Tuning a minibinder against a sigma-70 region 2 domain

How does a small helical protein grip a surface that is partly greasy and partly charged? This site, on an RNA polymerase sigma-70 region 2 domain-containing protein from a Gemmatimonadota bacterium, mixes leucines, phenylalanines and very small residues with several arginines. A binder has to cover the nonpolar parts while leaving the charges either water or a partner. All structures and binding changes described here were computed, not measured.

Target sequence: MTRIPVEARQSREQSVSDITLLDRVADGDVRALSELSARHSLSLRALAFGILRDAVAAEQVVQSTFREVRYEAGRFDPAHFPVFGWLSELTRVGALHRARVRTGTPAGLP

Starting binder, 66 residues: SKEEKIAKKTLKGAIDYVKKNVKDMPYEEALEKGKKFIKKFLESYGIKSEKIEKELIEYLEKKLKQ

A model of the two together, with the target as the first chain:
Amino acid sequence: MTRIPVEARQSREQSVSDITLLDRVADGDVRALSELSARHSLSLRALAFGILRDAVAAEQVVQSTFREVRYEAGRFDPAHFPVFGWLSELTRVGALHRARVRTGTPAGLP
Amino acid sequence: SKEEKIAKKTLKGAIDYVKKNVKDMPYEEALEKGKKFIKKFLESYGIKSEKIEKELIEYLEKKLKQ
Repeated sequence: MTRIPVEARQSREQSVSDITLLDRVADGDVRALSELSARHSLSLRALAFGILRDAVAAEQVVQSTFREVRYEAGRFDPAHFPVFGWLSELTRVGALHRARVRTGTPAGLP
Repeated sequence: SKEEKIAKKTLKGAIDYVKKNVKDMPYEEALEKGKKFIKKFLESYGIKSEKIEKELIEYLEKKLKQ
């Protein structure tokens, strides 16, 4: 492997695929949900922050994203969406929804 | 395009967030992870512009040096 030096992180057990984790989530496996969240949480929070410019709101959106994943995992079709693409879309929709429908206008994003 | 402008703005904000939340990560590691994120994000928007990717990578490099 002469590309990027990622050999220090090449652990087969840590690399359970996103698809496999999501299948386990669909069966109610809470630990699979936690692992999927740990794997992607920083990236999804960064995406939500890019939309909301509010770190607390971004964290809340990502929490809501993984609640949705828990209920929607059995309906996900990996033939149409990569798992990270799906997680990103749920997060983007949630962040946009939060920005538009906040009651009491929590300062419209300041 | 409109989607490209939105993606650039969103990803610059995402880079700002990661910079604030990844302490003690070596520069080379943070750069590599950030480049992978940029590529995956642009792919999720259907954006294949090398110009936009380069611009975002340059922004990432700038923020990581701060």

The starting model met the target with two helices, the first contributing binder residues K9, T10, A14 and Y17, and the second F37, K40, F41 and Y45. Each step mutated the best design so far, the incumbent, and was judged against it.

1. E32H/K40V changed two residues in the binder's second helix. E32 had no stable target contact, while K40 lay against the target's F84. The thing to know about this pair is that it weakened the predicted interaction, so it was dropped. H32 made no lasting contact either, and V40 still touched F84. The contacts did not explain the loss, and neither mutation could be blamed individually.

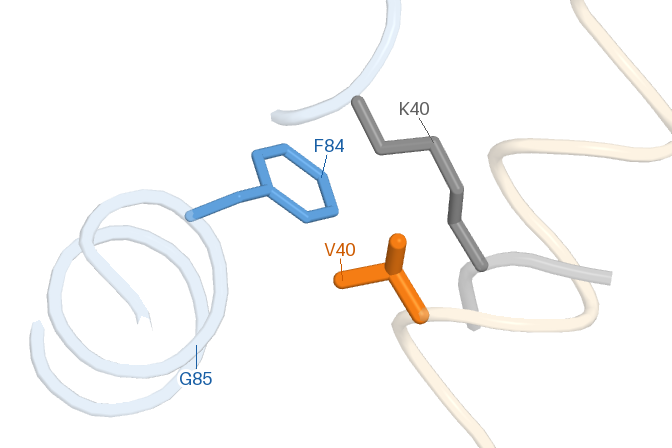
K40V near the target's F84 and G85, with the old side chain gray, the new one orange and target residues blue. Throughout, dashed lines are the polar contacts of just the one model drawn; some don't hold up in repeat predictions, and the text doesn't count them.

2. Y17I replaced a first-helix tyrosine that touched the target's L42, R45, A46 and F49 and hydrogen-bonded to R45. Put simply, it was predicted to make the binder stick far less tightly. The variant could not be placed reliably on the target. Isoleucine probably lacked the reach and flat face to span that patch, and it had no hydroxyl to offer.

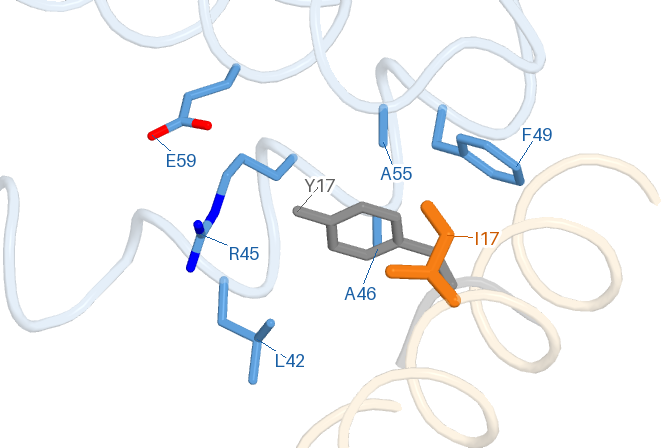
Y17I with the target's L42, R45, A46, F49, A55 and E59.

3. A14E put an acid where a first-helix alanine had rested against the target's A46. The predicted binding outcome, with the incumbent as the point of comparison, was a large loss. No trustworthy bound arrangement emerged. Two alanines in contact suggest closely spaced helices, so glutamate was likely too big, and burying its charge would have added to the cost.

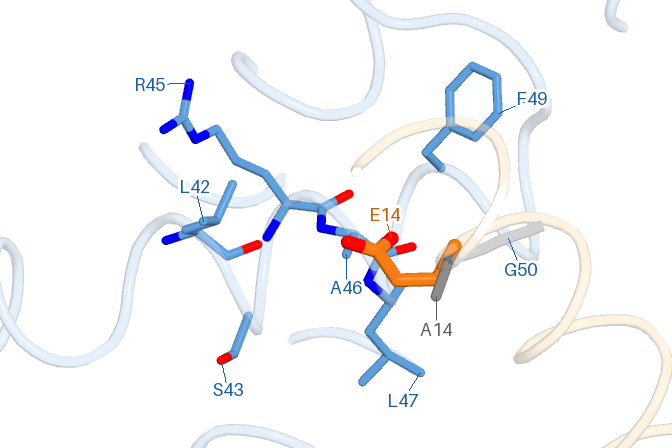
A14E laid onto the earlier design's pose, among the target's L42, S43, R45, A46, L47, F49 and G50.

4. Y45Q exchanged a second-helix tyrosine that lay against the target's R92. For the modelled complex, this was a strongly affinity-reducing change. Q45 still reached R92, but the backbone hydrogen bond between binder K9 and target R53 disappeared. An aromatic ring gives arginine a broad, electron-rich surface to lie on, which glutamine probably could not replace.

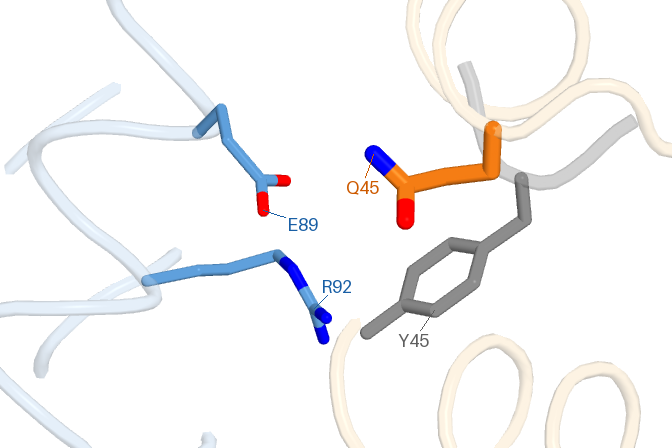
Y45Q beside the target's E89 and R92.

5. V18L lengthened a first-helix residue that only grazed the target's A46. The thing to know here is that the predicted interaction grew stronger, and the variant became the incumbent. L18 settled against both L42 and A46 of the target, apparently filling nonpolar space that valine left open. The bond from binder K9 to target R53 vanished here too, so its loss alone was unlikely to explain step 4.

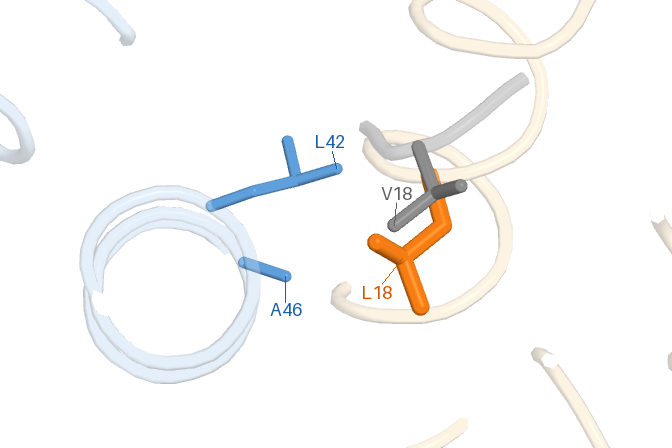
V18L next to the target's L42 and A46.

6. Y17A cut the binder's tyrosine back to a methyl group, from a ring that had met the target's L42, R45, A46 and F49. Put simply, the binder was expected to hold on much more weakly. Its position on the target became uncertain. Alanine is small and favors helices, so crowding was an unlikely cause, and the missing ring and hydrogen bond were the better suspects.

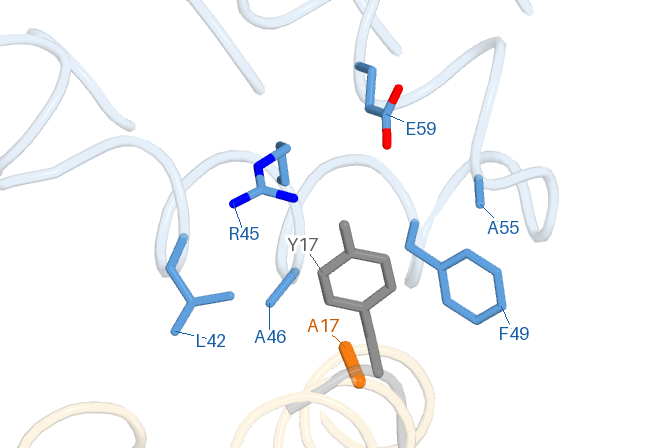
Y17A laid onto the earlier design's pose, with the target's L42, R45, A46, F49, A55 and E59.

7. K40I changed, this time by itself, the binder lysine lying against the target's F84. Against the incumbent, the computed binding outcome was a loss. I40 kept that contact, while binder F37 gained one with target F84 and lost one with target A46. The branched side chain may have nudged the second helix, making lysine's slender, flexible chain the better fit.

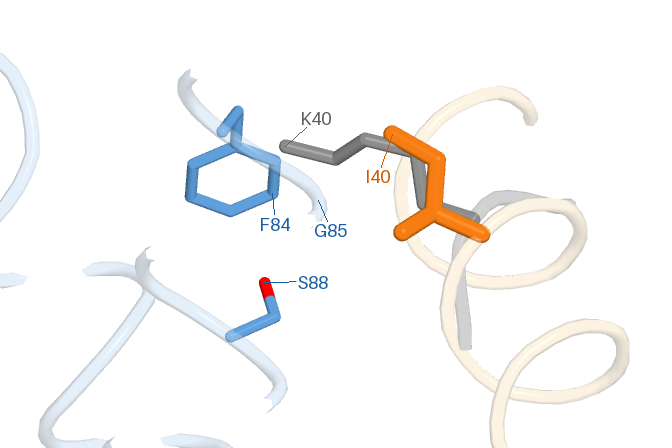
K40I near the target's F84, G85 and S88, with the old binder laid onto the new pose.

8. T10I swapped a hydroxyl for more hydrocarbon at a first-helix position facing the target's G50. In the modelled complex, the change was roughly affinity-neutral, and it was not kept. I10 touched target I51 as well as G50. The added nonpolar contact looked sensible, yet it brought no clear benefit at this stage.

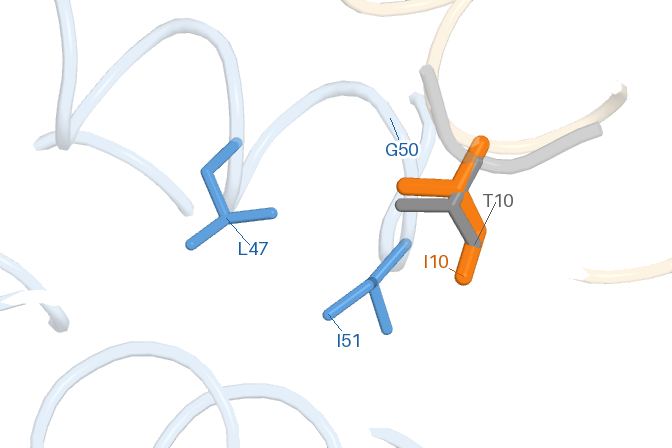
T10I facing the target's L47, G50 and I51.

9. Y17M offered a long, flexible side chain in place of the binder ring that covered the target's L42, R45, A46 and F49. The thing to know about Y17M is that it greatly weakened the predicted interaction. No dependable binding geometry was found. Methionine can mold itself to many nonpolar pockets, so greasiness and length were apparently not enough here.

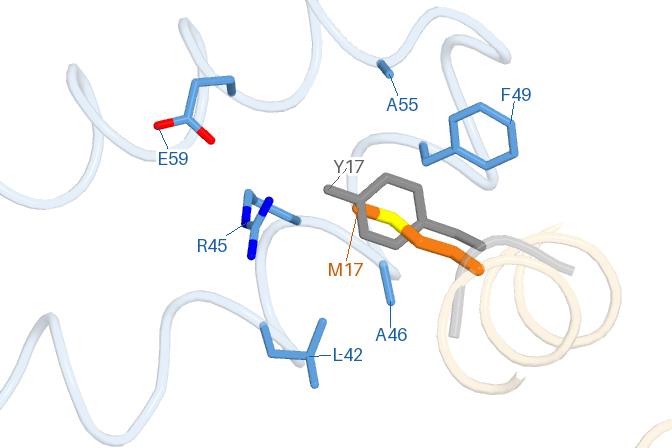
Y17M with the target's L42, R45, A46, F49, A55 and E59.

10. Y17I came up again, now with L18 next door, removing the same tyrosine from the target's L42, R45, A46 and F49. Put simply, the prediction was for a far looser grip. As in step 2, the binder had no convincing placement. The improved packing of binder L18 evidently could not make up for the tyrosine.

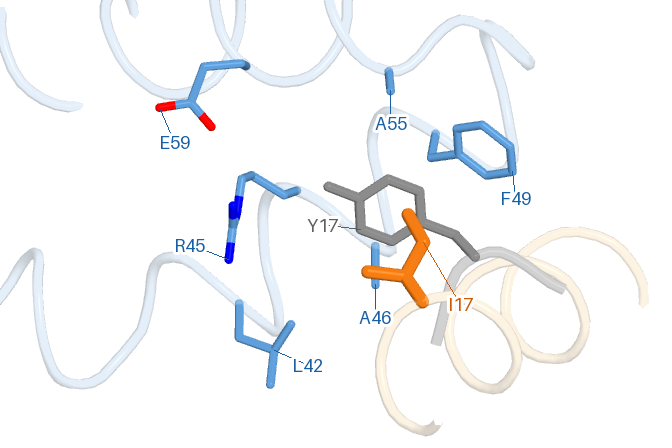
Y17I shown against the target's L42, R45, A46, F49, A55 and E59.

11. L18I replaced the binder leucine touching the target's L42 and A46 with its isomer. The predicted binding outcome was a wash, and leucine stayed. I18 held on to A46 but no longer met L42. That suggested side-chain bulk mattered more at this position than the particular contact with L42.

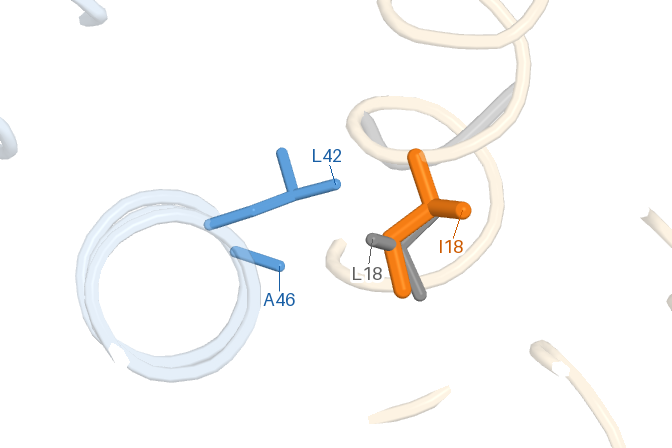
L18I next to the target's L42 and A46.

12. T10I/N21E combined two first-helix mutations, where T10 had touched the target's G50 and N21 the target's L42. For the complex, the pair was predicted to enhance affinity, and both mutations entered the incumbent. I10 again reached G50 and I51, while E21 kept the L42 contact and formed a salt bridge with target R45. Since T10I alone had been neutral, that charge pairing was the likelier source of the gain. N21E was never tested alone, however, so the two may have worked together.

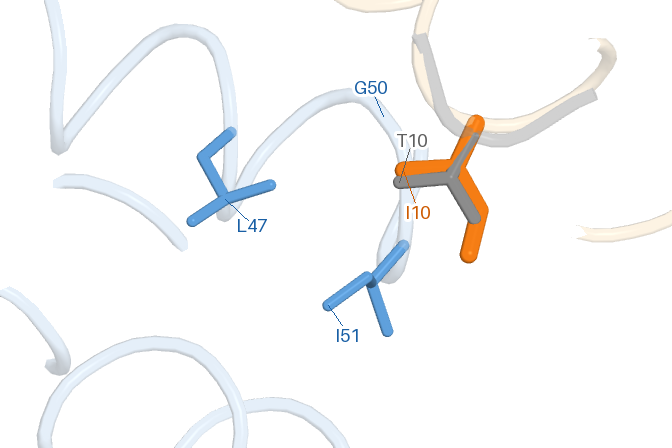
T10I with the target's L47, G50 and I51.

13. K40Y put an aromatic ring in place of the binder lysine beside the target's F84. The thing to know about K40Y is that the computed interaction became much weaker. Y40 still touched F84, so the contacts offered no explanation. All the replacements tried here removed a positive charge and a flexible chain, and either might have mattered.

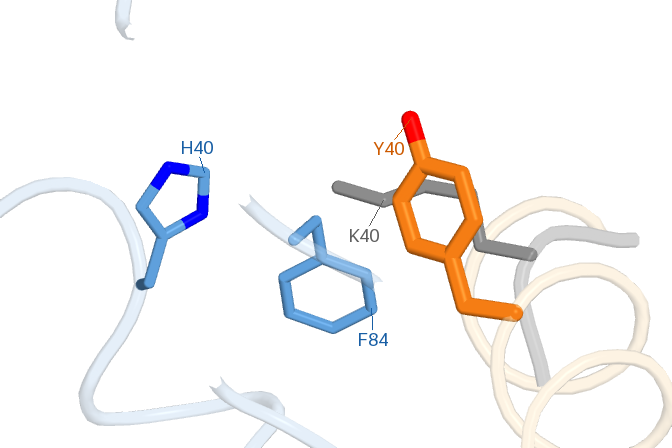
K40Y near the target's H40 and F84.

14. A14F introduced a large nonpolar group where the binder's alanine met the target's A46. Put simply, the binder was predicted to stick far less well. It could not be docked with any certainty. With an uncharged residue faring as badly as glutamate had, lack of room seemed the common problem.

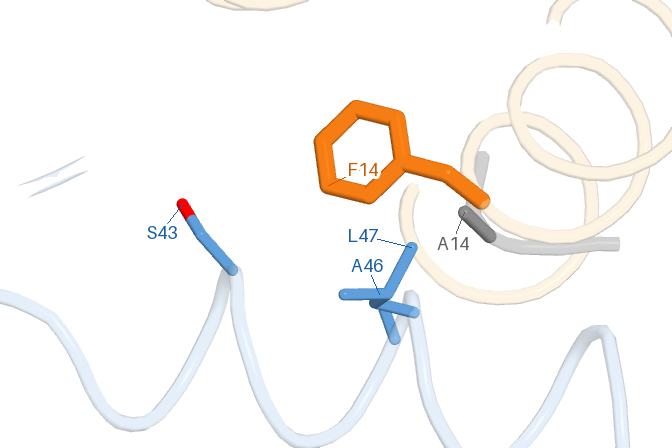
A14F by the target's S43, A46 and L47.

15. F41Q made a second-helix position polar, replacing a ring that contacted the target's S43, L47 and F84. Relative to the incumbent, the predicted outcome was a gain, and Q41 was carried forward. It gave up S43 and F84, stayed against L47 and made a hydrogen bond to target S88. Glutamine probably suited this mixed spot because its methylenes could lie on the leucine while its amide satisfied the serine hydroxyl.

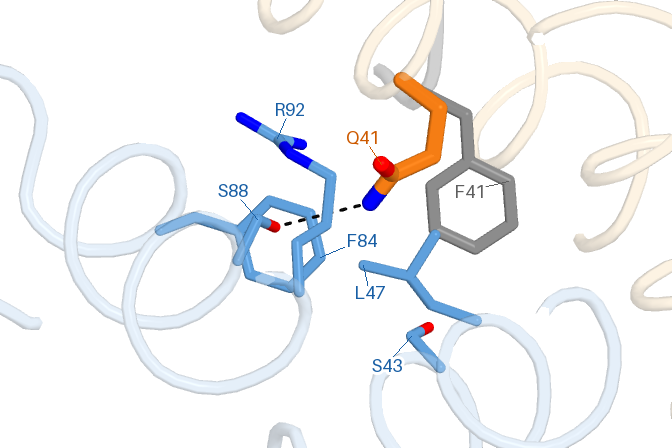
F41Q among the target's S43, L47, F84, S88 and R92.

16. G13D added an acid at a first-helix glycine that only brushed the target's F49, G50 and R53. In the complex, it was computed to be about affinity-neutral, so glycine remained. D13 touched G50 and formed a salt bridge with R53. However, binder K9 now sat near that same positive arginine, and binder Y17 lost its contact with target L42. These costs may have cancelled the benefit.

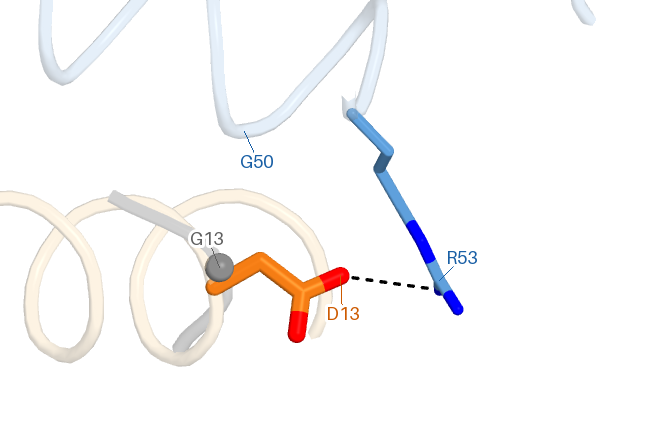
G13D beside the target's G50 and R53.

17. L18V restored the original valine where the binder's leucine had engaged the target's L42 and A46. The thing to know about this reversion is that it weakened predicted binding, and it was discarded. V18 was left with just a glancing touch on A46. This mirrored step 5 and supported the idea that valine was too small for the space.

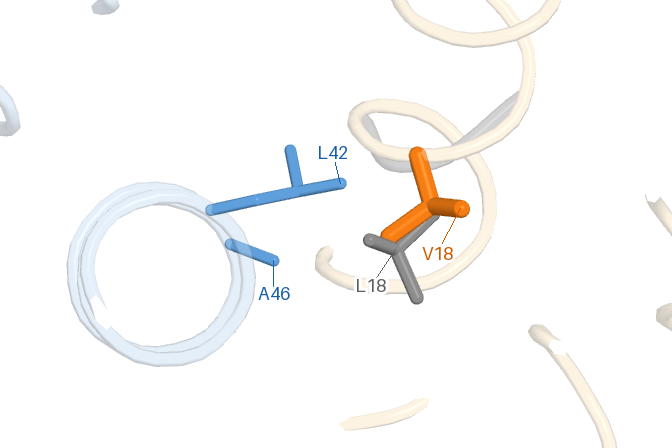
L18V next to the target's L42 and A46.

18. Y17R placed a positive charge at the binder position that had contacted the target's L42, R45, A46 and F49. Put simply, the expected hold on the target was much weaker. No reliable complex was obtained. Repulsion from target R45 may have contributed, but the uncharged replacements had done as poorly, so losing the tyrosine itself was the simpler explanation.

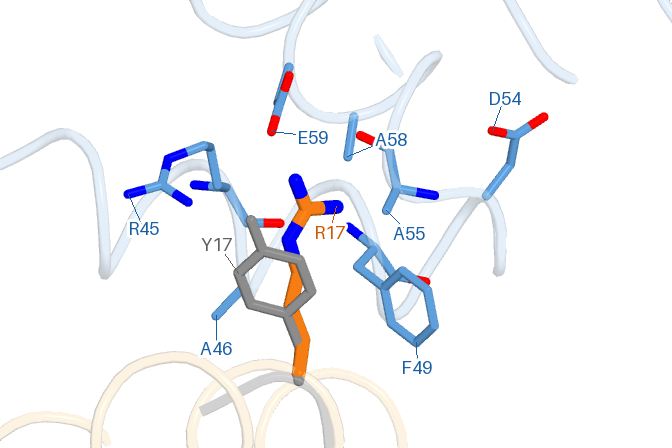
Y17R laid onto the earlier design's pose, with the target's R45, A46, F49, D54, A55, A58 and E59.

19. A14F was tried again, now in a binder carrying Q41, at the alanine facing the target's A46. The predicted binding outcome was a loss, though a milder one than in step 14. F14 touched A46, but the binder shifted. Its I10 left target G50 and I51, and its L18 left A46. Binder K20 and E21 picked up target F49 and A55, respectively, while binder K12 came near the like-charged target R53. The ring seemed to fit only by displacing the first helix.

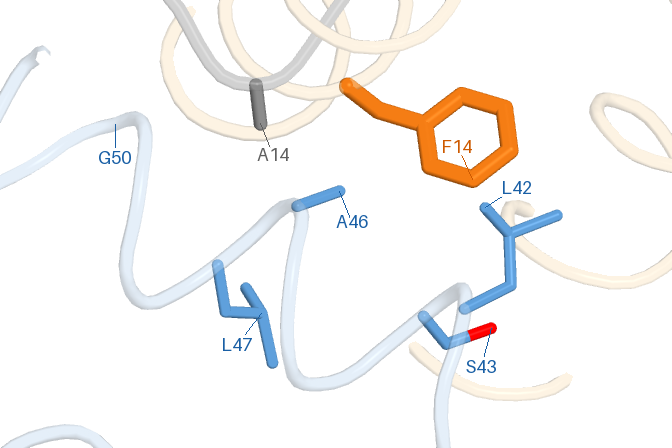
A14F among the target's L42, S43, A46, L47 and G50.

The best design overall was the one from step 15, carrying T10I/V18L/N21E/F41Q. It had a confidently modelled interface and was predicted to bind far better than the start.

Final sequence: SKEEKIAKKILKGAIDYLKKEVKDMPYEEALEKGKKFIKKQLESYGIKSEKIEKELIEYLEKKLKQ

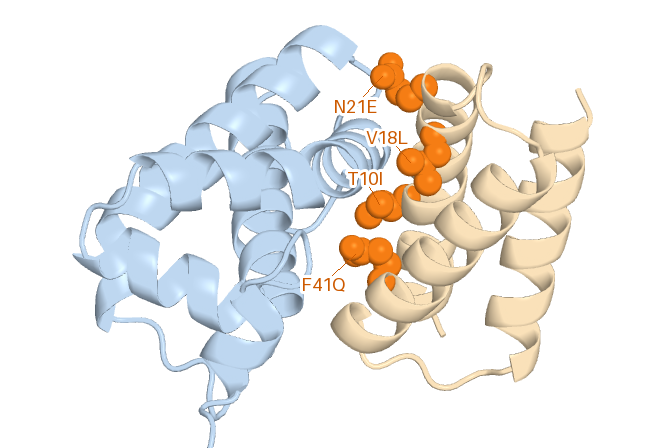
The whole final complex, with the target pale blue, the binder pale orange and side chains that differ from the start as orange spheres.

On the binder's first helix, the predictions favored tyrosine at 17, covering the target's L42, R45, A46 and F49 and hydrogen-bonding to R45. They favored alanine at 14, close against target A46, and leucine or isoleucine at 18. Isoleucine at 10 and glutamate at 21 were favored as a pair, the former by target G50 and I51 and the latter paired with R45. The final model also had binder I6 and I10 against target P110 and binder D16 salt-bridged to R53, although positions 6 and 16 were never varied.

On the second helix, the predictions favored lysine at 40 beside target F84, glutamine at 41 between L47 and S88, and tyrosine at 45 against R92. Binder K33, F37 and S44, also untested, met target L42, S43 with A46, and R92, respectively. The changes to avoid, going by these predictions, were losing either interface tyrosine, adding bulk at 14, shrinking 18 to valine, and putting a branched or aromatic residue at 40.